Substitutions in a minibinder against a HAD family hydrolase

Target, a HAD family hydrolase: MFNLDSDGVFANWRGYVLEHHLKGMSIEEFHGMPELHRRALMREIYLNDPDLFYKLDPIPEAVKILETVESLGECWAILTSGSEDHFDHDRVVESKKLFFEKHFGVPGHKVIVTTSSAEKATYAEKGRLLVDDYGRNCREWVLKGGTAIYTRTNEPEVDAICRQIRTFAESPLEYSGQILCVQ

Starting minibinder: SRKVTKAANYLGVSADDNEDTNEVAAYLLGELPAMSGRERAEVVAYVRSLFSPDDAAKIIERITQ

Predicted complex (target, then binder):
């Protein structure tokens, strides 16, 4: 069972936010912002741009990840967190499903949208793989017996990810509780 | 060693996230009993290389006697 994150792997969330809502803010300034300030800012952004998750630019090289999991004939899904800062979770779910249908041809039933990052970890078990750019997601996943591929935000090392997916598929239980870092 | 590599990858992600040193130590305390003395020394070296001196000292203090 393969589980594929959205934001930072298939969808350029940070680039959209910085370009359209946080003019002149660097990546360093965005990540340096106190959490309470950043969350308040994101709540305002979502009120002004409620369908933001549909409007994101795709990360087109990530299509190779989908081709790889399809070629293996195994079950897979998009597993992504909704935003706790968004006033309308159902709208986030709809926007994310429409985004994947439009850009990657993924049917809506293969897009699982959780209410939080902590809820993602409830899908973890031995023999399940997560590809994710968020380290907390990867750590929580492997603590529940899963295997995680930790990748770079917005710049997935696609060939390395696909090699690790194929390696995992050969012996899924061998990698229980392990993070496979992708350089 | 696979055990050292498993721990090193977890530590790298934890350092990138600035994870609480108590949580990092708790993870290592679960993994270290299965390791040899040489493997434990390699893990300690990774802690020193991946974390700030103050954080590394806190982690090492909690995982050693």

All structures and outcomes here were computed by prediction, and none was measured in a lab.

Trial 1. R2F and N9W, both in the binder's first helix, were predicted to be very harmful. In the starting design, Arg2 formed a salt bridge with the target's Glu174, while Asn9 hydrogen-bonded to the backbone of target Ile179 and lay against that residue and Cys181. The variant could not be placed reliably on the target. Phenylalanine has no charge to offer, and tryptophan may have been too bulky beside the target's strand, but the two effects could not be separated.

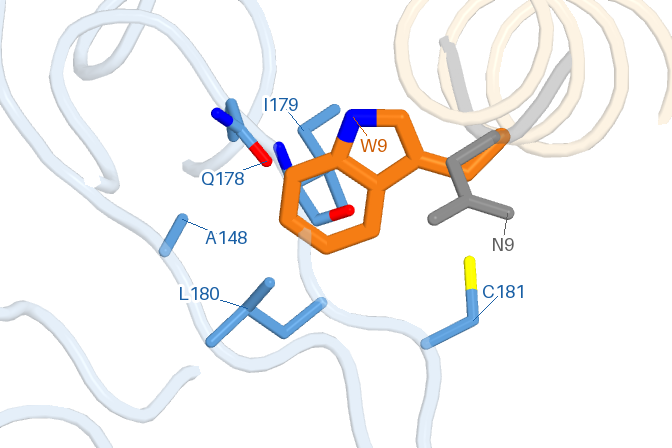
N9W overlaid on the earlier pose near target Ile179 and Cys181, with the old side chain in gray, the new one in orange and target residues in blue. Dashes in these pictures mark polar contacts in a single prediction; only those that persist from model to model count as bonds in the text.

Trial 2. D17Q in the first helix and Y27V in the second were together predicted to be strongly harmful, leaving the binding mode uncertain. Binder Asp17 had rested against the target's Gly135 and Arg139, with a hydrogen bond to the Arg136 backbone and a salt bridge to Arg139. Binder Tyr27 had only grazed target Leu143. Neutral glutamine cannot keep a salt bridge, a plausible cause, although the shorter side chain at position 27 may also have mattered.

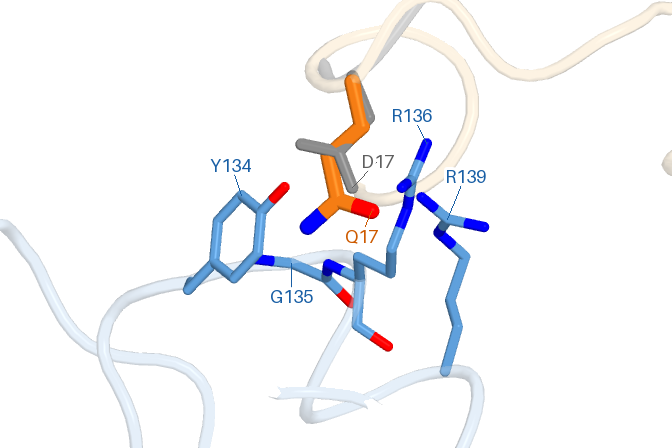
D17Q overlaid on the earlier pose beside target Gly135, Arg136 and Arg139.

Trial 3. D16S, in the first helix, was predicted to be harmless, with no real gain, and was not kept. Asp16 had brushed the target's Tyr150, and serine hydrogen-bonded to it. Meanwhile, binder Asn9 lost its packing against target Ile179, which may have offset the new bond.

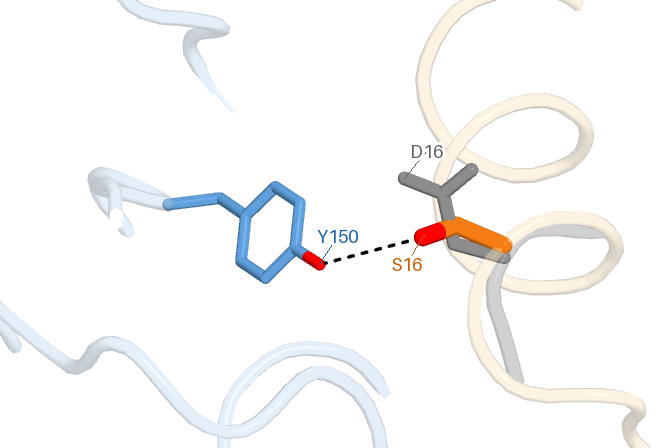
D16S beside target Tyr150.

Trial 4. The prediction for R2W with D16N was severely harmful, and no dependable complex emerged. Tryptophan removed the charge that had paired with target Glu174, and asparagine neutralized a side chain lightly touching target Tyr150. Since serine had been tolerated at position 16, suspicion fell more on the bulky ring at position 2, though neither substitution was tested alone.

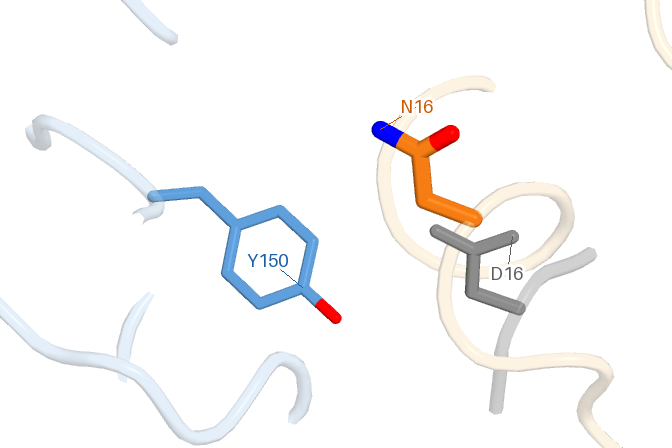
D16N beside target Tyr150.

Trial 5. V13S and D17L were predicted to be very harmful as a pair. Val13, in the first helix, had nestled among the target's Gly135, Arg139, Tyr150 and Ile179, and Asp17 had paired with Arg139. The variant's position on the target was unresolved. A small polar group now replaced a hydrophobic contact and a hydrophobic group replaced a charged one, so either mismatch could have been responsible.

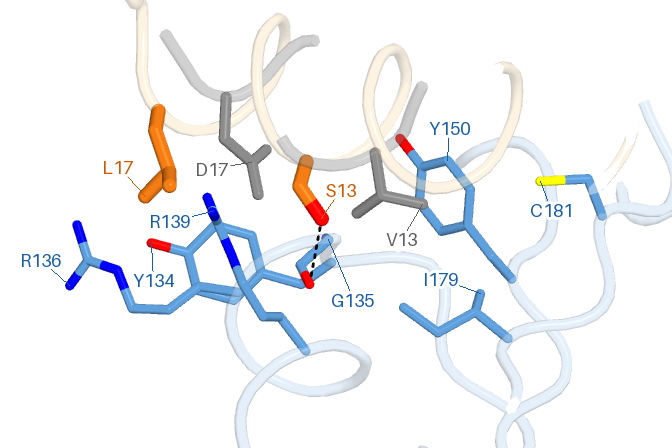
V13S and D17L near target Gly135, Arg136, Arg139, Tyr150 and Ile179.

Trial 6. N9G was predicted to be helpful and gave the best design so far. Asn9 had made a hydrogen bond to the target's Ile179 backbone, whereas glycine only skimmed Ile179 and Cys181. Elsewhere, binder Lys6 gained contact with target Gly177 and binder Asp16 settled against target Tyr150, while Asp17 lost its packing against Arg139 but kept the salt bridge. Glycine usually destabilizes a helix, but here removing the side chain may have let the helix sit better against the target's strand.

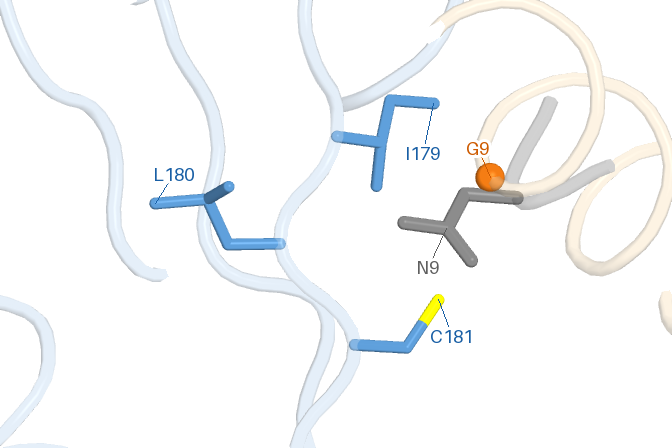
N9G opposite target Ile179, Leu180 and Cys181.

Trial 7. Y46H, in the third helix, came out as harmless in the prediction, neither better nor worse than the N9G design, and was set aside. Neither tyrosine nor histidine made lasting contact with the target, which probably explained the indifference.

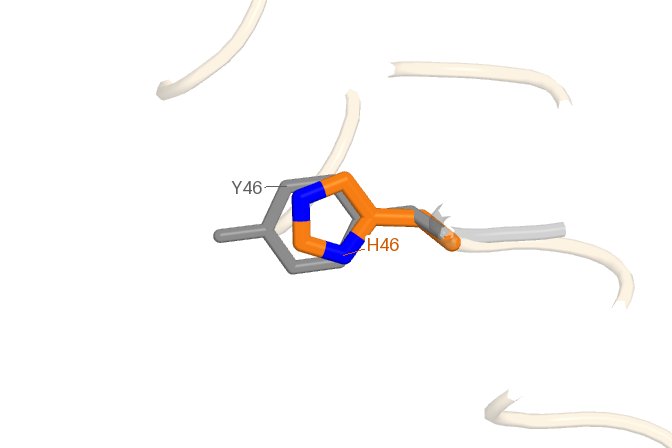
Y46H, with no target residue near enough to be drawn.

Trial 8. Combining V13I and S14R in the first helix was predicted to be highly harmful, and the binder no longer had a trustworthy placement. Val13 had fitted among target Gly135, Arg139, Tyr150 and Ile179, while Ser14 had just reached Arg139. Isoleucine might have crowded the valine's site, and arginine would have brought a long, positive side chain toward another positive charge.

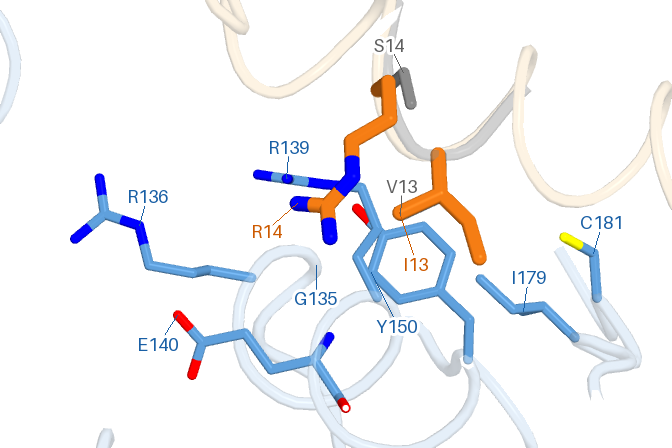
V13I and S14R overlaid on the earlier pose near target Gly135, Arg139, Glu140, Tyr150 and Ile179.

Trial 9. R2M with the reversion G9N was predicted to be harmful, though less drastically. Arg2 by then only grazed target Glu174, and methionine brushed target Gln178 instead. Asn9 recovered its hydrogen bond to the Ile179 backbone and its contact with Cys181. Binder Asp17 again lay against target Arg139, and binder Asp16 lost its packing with target Tyr150. This largely reversed the shifts of trial 6, suggesting that the hydrogen bond came at the cost of overall fit, although methionine may have shared the blame.

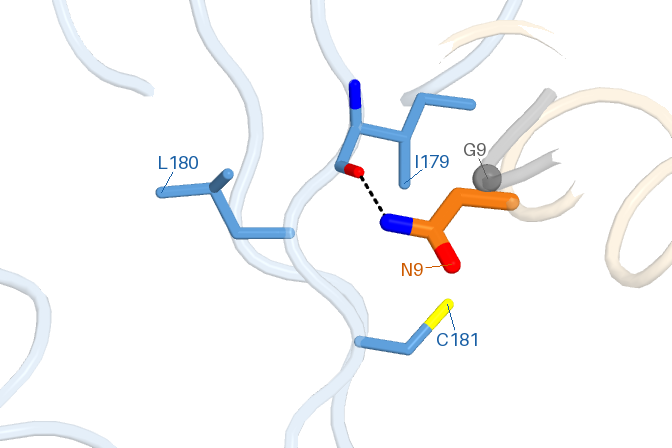
G9N opposite target Ile179, Leu180 and Cys181.

Trial 10. S14Y alone was predicted to be very harmful. Serine had made only slight contact with target Arg139, yet with tyrosine no credible binding arrangement was found. The position probably lacked room for a large side chain, which would also fit the arginine in trial 8. A light contact did not mean that a position was free to change.

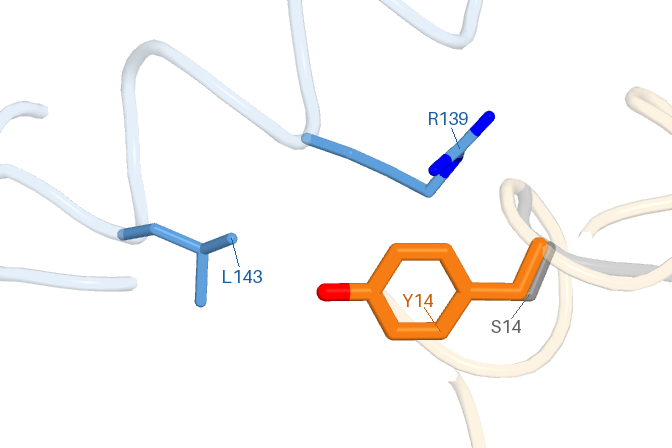
S14Y overlaid on the earlier pose near target Arg139 and Leu143.

Trial 11. On its own, V13I was predicted to be strongly harmful, again leaving the complex poorly defined. Isoleucine is hydrophobic and branched like valine but one carbon larger, so the space among target Gly135, Arg139, Tyr150 and Ile179 appeared to be tight. This substitution was enough to account for trial 8, and the effect of S14R therefore remained unknown.

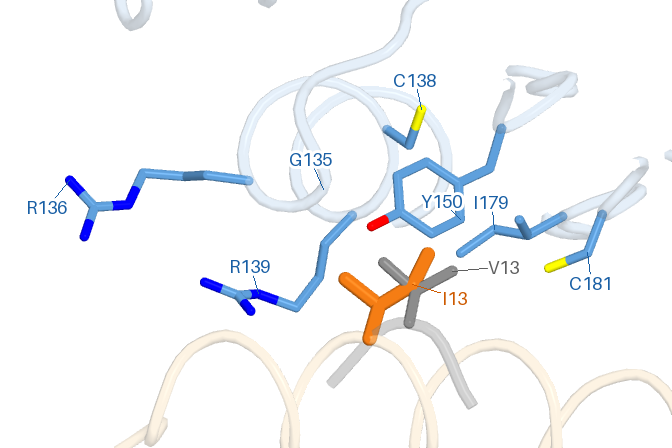
V13I overlaid on the earlier pose among target Gly135, Arg139, Tyr150 and Ile179.

Trial 12. K6S and D17S, both in the first helix, were predicted to be very harmful together. Lys6 had lain along target Gly177 and Gln178, and Ser6 instead hydrogen-bonded to the Gly177 backbone. Ser17 hydrogen-bonded to target Arg139, replacing the aspartate's salt bridge and its bond to the Arg136 backbone. The new bonds apparently did not make up for the lost packing and charge pairing, though each substitution's share was unclear.

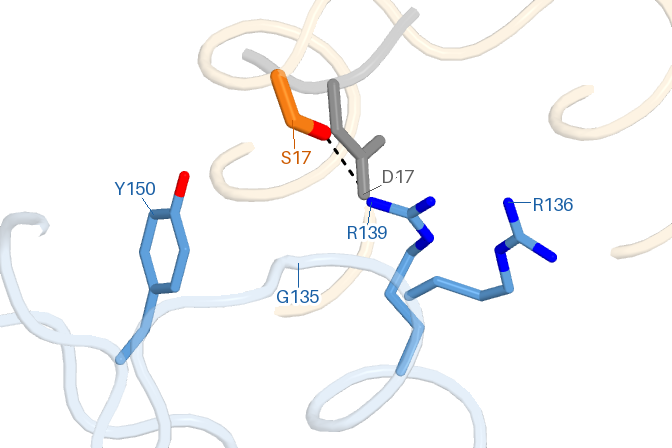
D17S beside target Gly135, Arg136 and Arg139.

Trial 13. G12Y in the first helix and A41E in the third were predicted to be helpful, and both were carried forward with N9G. Gly12 had made no consistent target contact, whereas tyrosine lay against target Tyr150 and Cys181 and hydrogen-bonded to Gln183. Position 41 stayed off the interface before and after. The gain came even though binder Val13 lost contact with target Arg139 and binder Asp17 lost its bond to the Arg136 backbone. An aromatic ring covering unused target surface was the likelier explanation, but it was not tested separately.

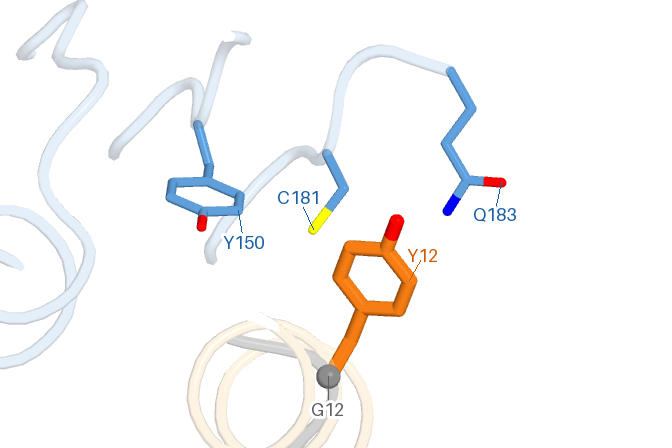
G12Y beside target Tyr150, Cys181 and Gln183.

Trial 14. For Y10Q with D17Y, the prediction was severely harmful, with no reliable placement of the binder. Tyr10, in the first helix, had leaned on target Arg139 and Leu143, and Asp17 had held the salt bridge to Arg139. Glutamine lacks the ring's broad surface and tyrosine lacks the aspartate's charge, so the pair probably weakened the hold on Arg139 from both positions.

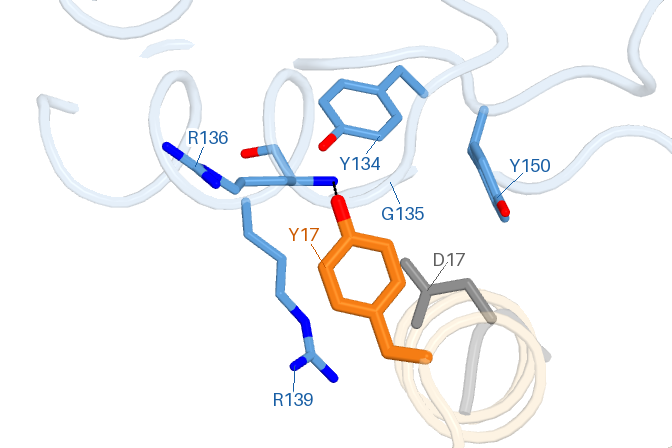
D17Y overlaid on the earlier pose near target Gly135, Arg136 and Arg139.

Trial 15. E19Q, in the loop after the first helix, and Y46H were predicted to be helpful, and both were kept. Glu19 had packed against target Arg139 and formed a salt bridge with it, and glutamine retained only the packing. Position 46 again stayed away from the target. Because Y46H had been neutral in an earlier design, E19Q was the more likely contributor. The contacts did not explain why giving up a salt bridge would help.

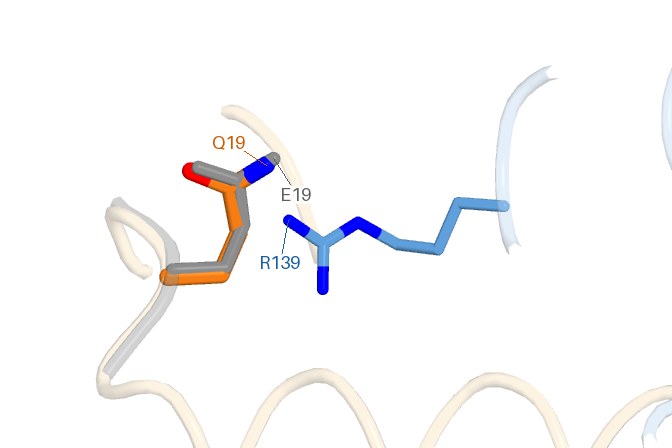
E19Q beside target Arg139.

The design from trial 15 was the best overall. It carried N9G, G12Y, E19Q, A41E and Y46H, and its predicted interface was confident and far better than that of the starting design.

Final minibinder: SRKVTKAAGYLYVSADDNQDTNEVAAYLLGELPAMSGREREEVVAHVRSLFSPDDAAKIIERITQ

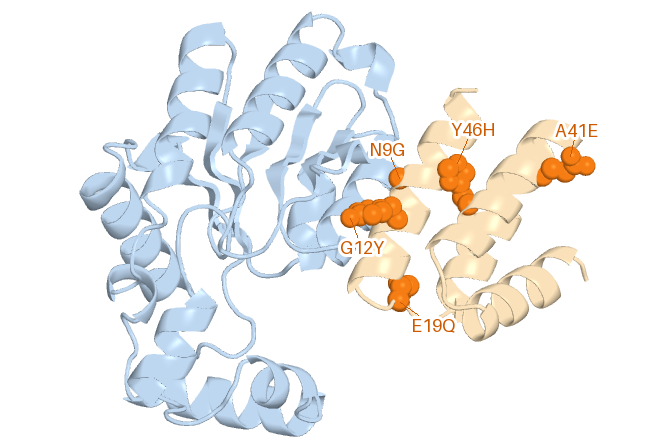
The whole final complex, with the target in pale blue, the binder in pale orange and side chains that differ from the start as orange spheres.

For this target, the predictions favored an interface carried by the binder's first helix, with side chains closely matched to the available space. They preferred glycine to asparagine at position 9, a small residue at 14, and valine at 13, against target Gly135, Tyr150 and Ile179. Aromatic rings suited position 10, against target Arg139 and Leu143, and apparently position 12, against target Tyr150, Cys181 and Gln183. Aspartate at 17 kept its salt bridge to Arg139, and every variant replacing it fared much worse, though always with a second substitution present. Neutral glutamine sufficed at 19, and position 16 accepted aspartate or serine beside target Tyr150. At the edges, binder Arg2 hydrogen-bonded to the target's Glu174 backbone, binder Lys6 met target Gly177, and binder Tyr27 met target Leu143. The predictions argued against extra bulk at 13 and 14 and, less certainly, against large rings at 2 and 9, loss of the charge at 17, and trading packed side chains for isolated hydrogen bonds.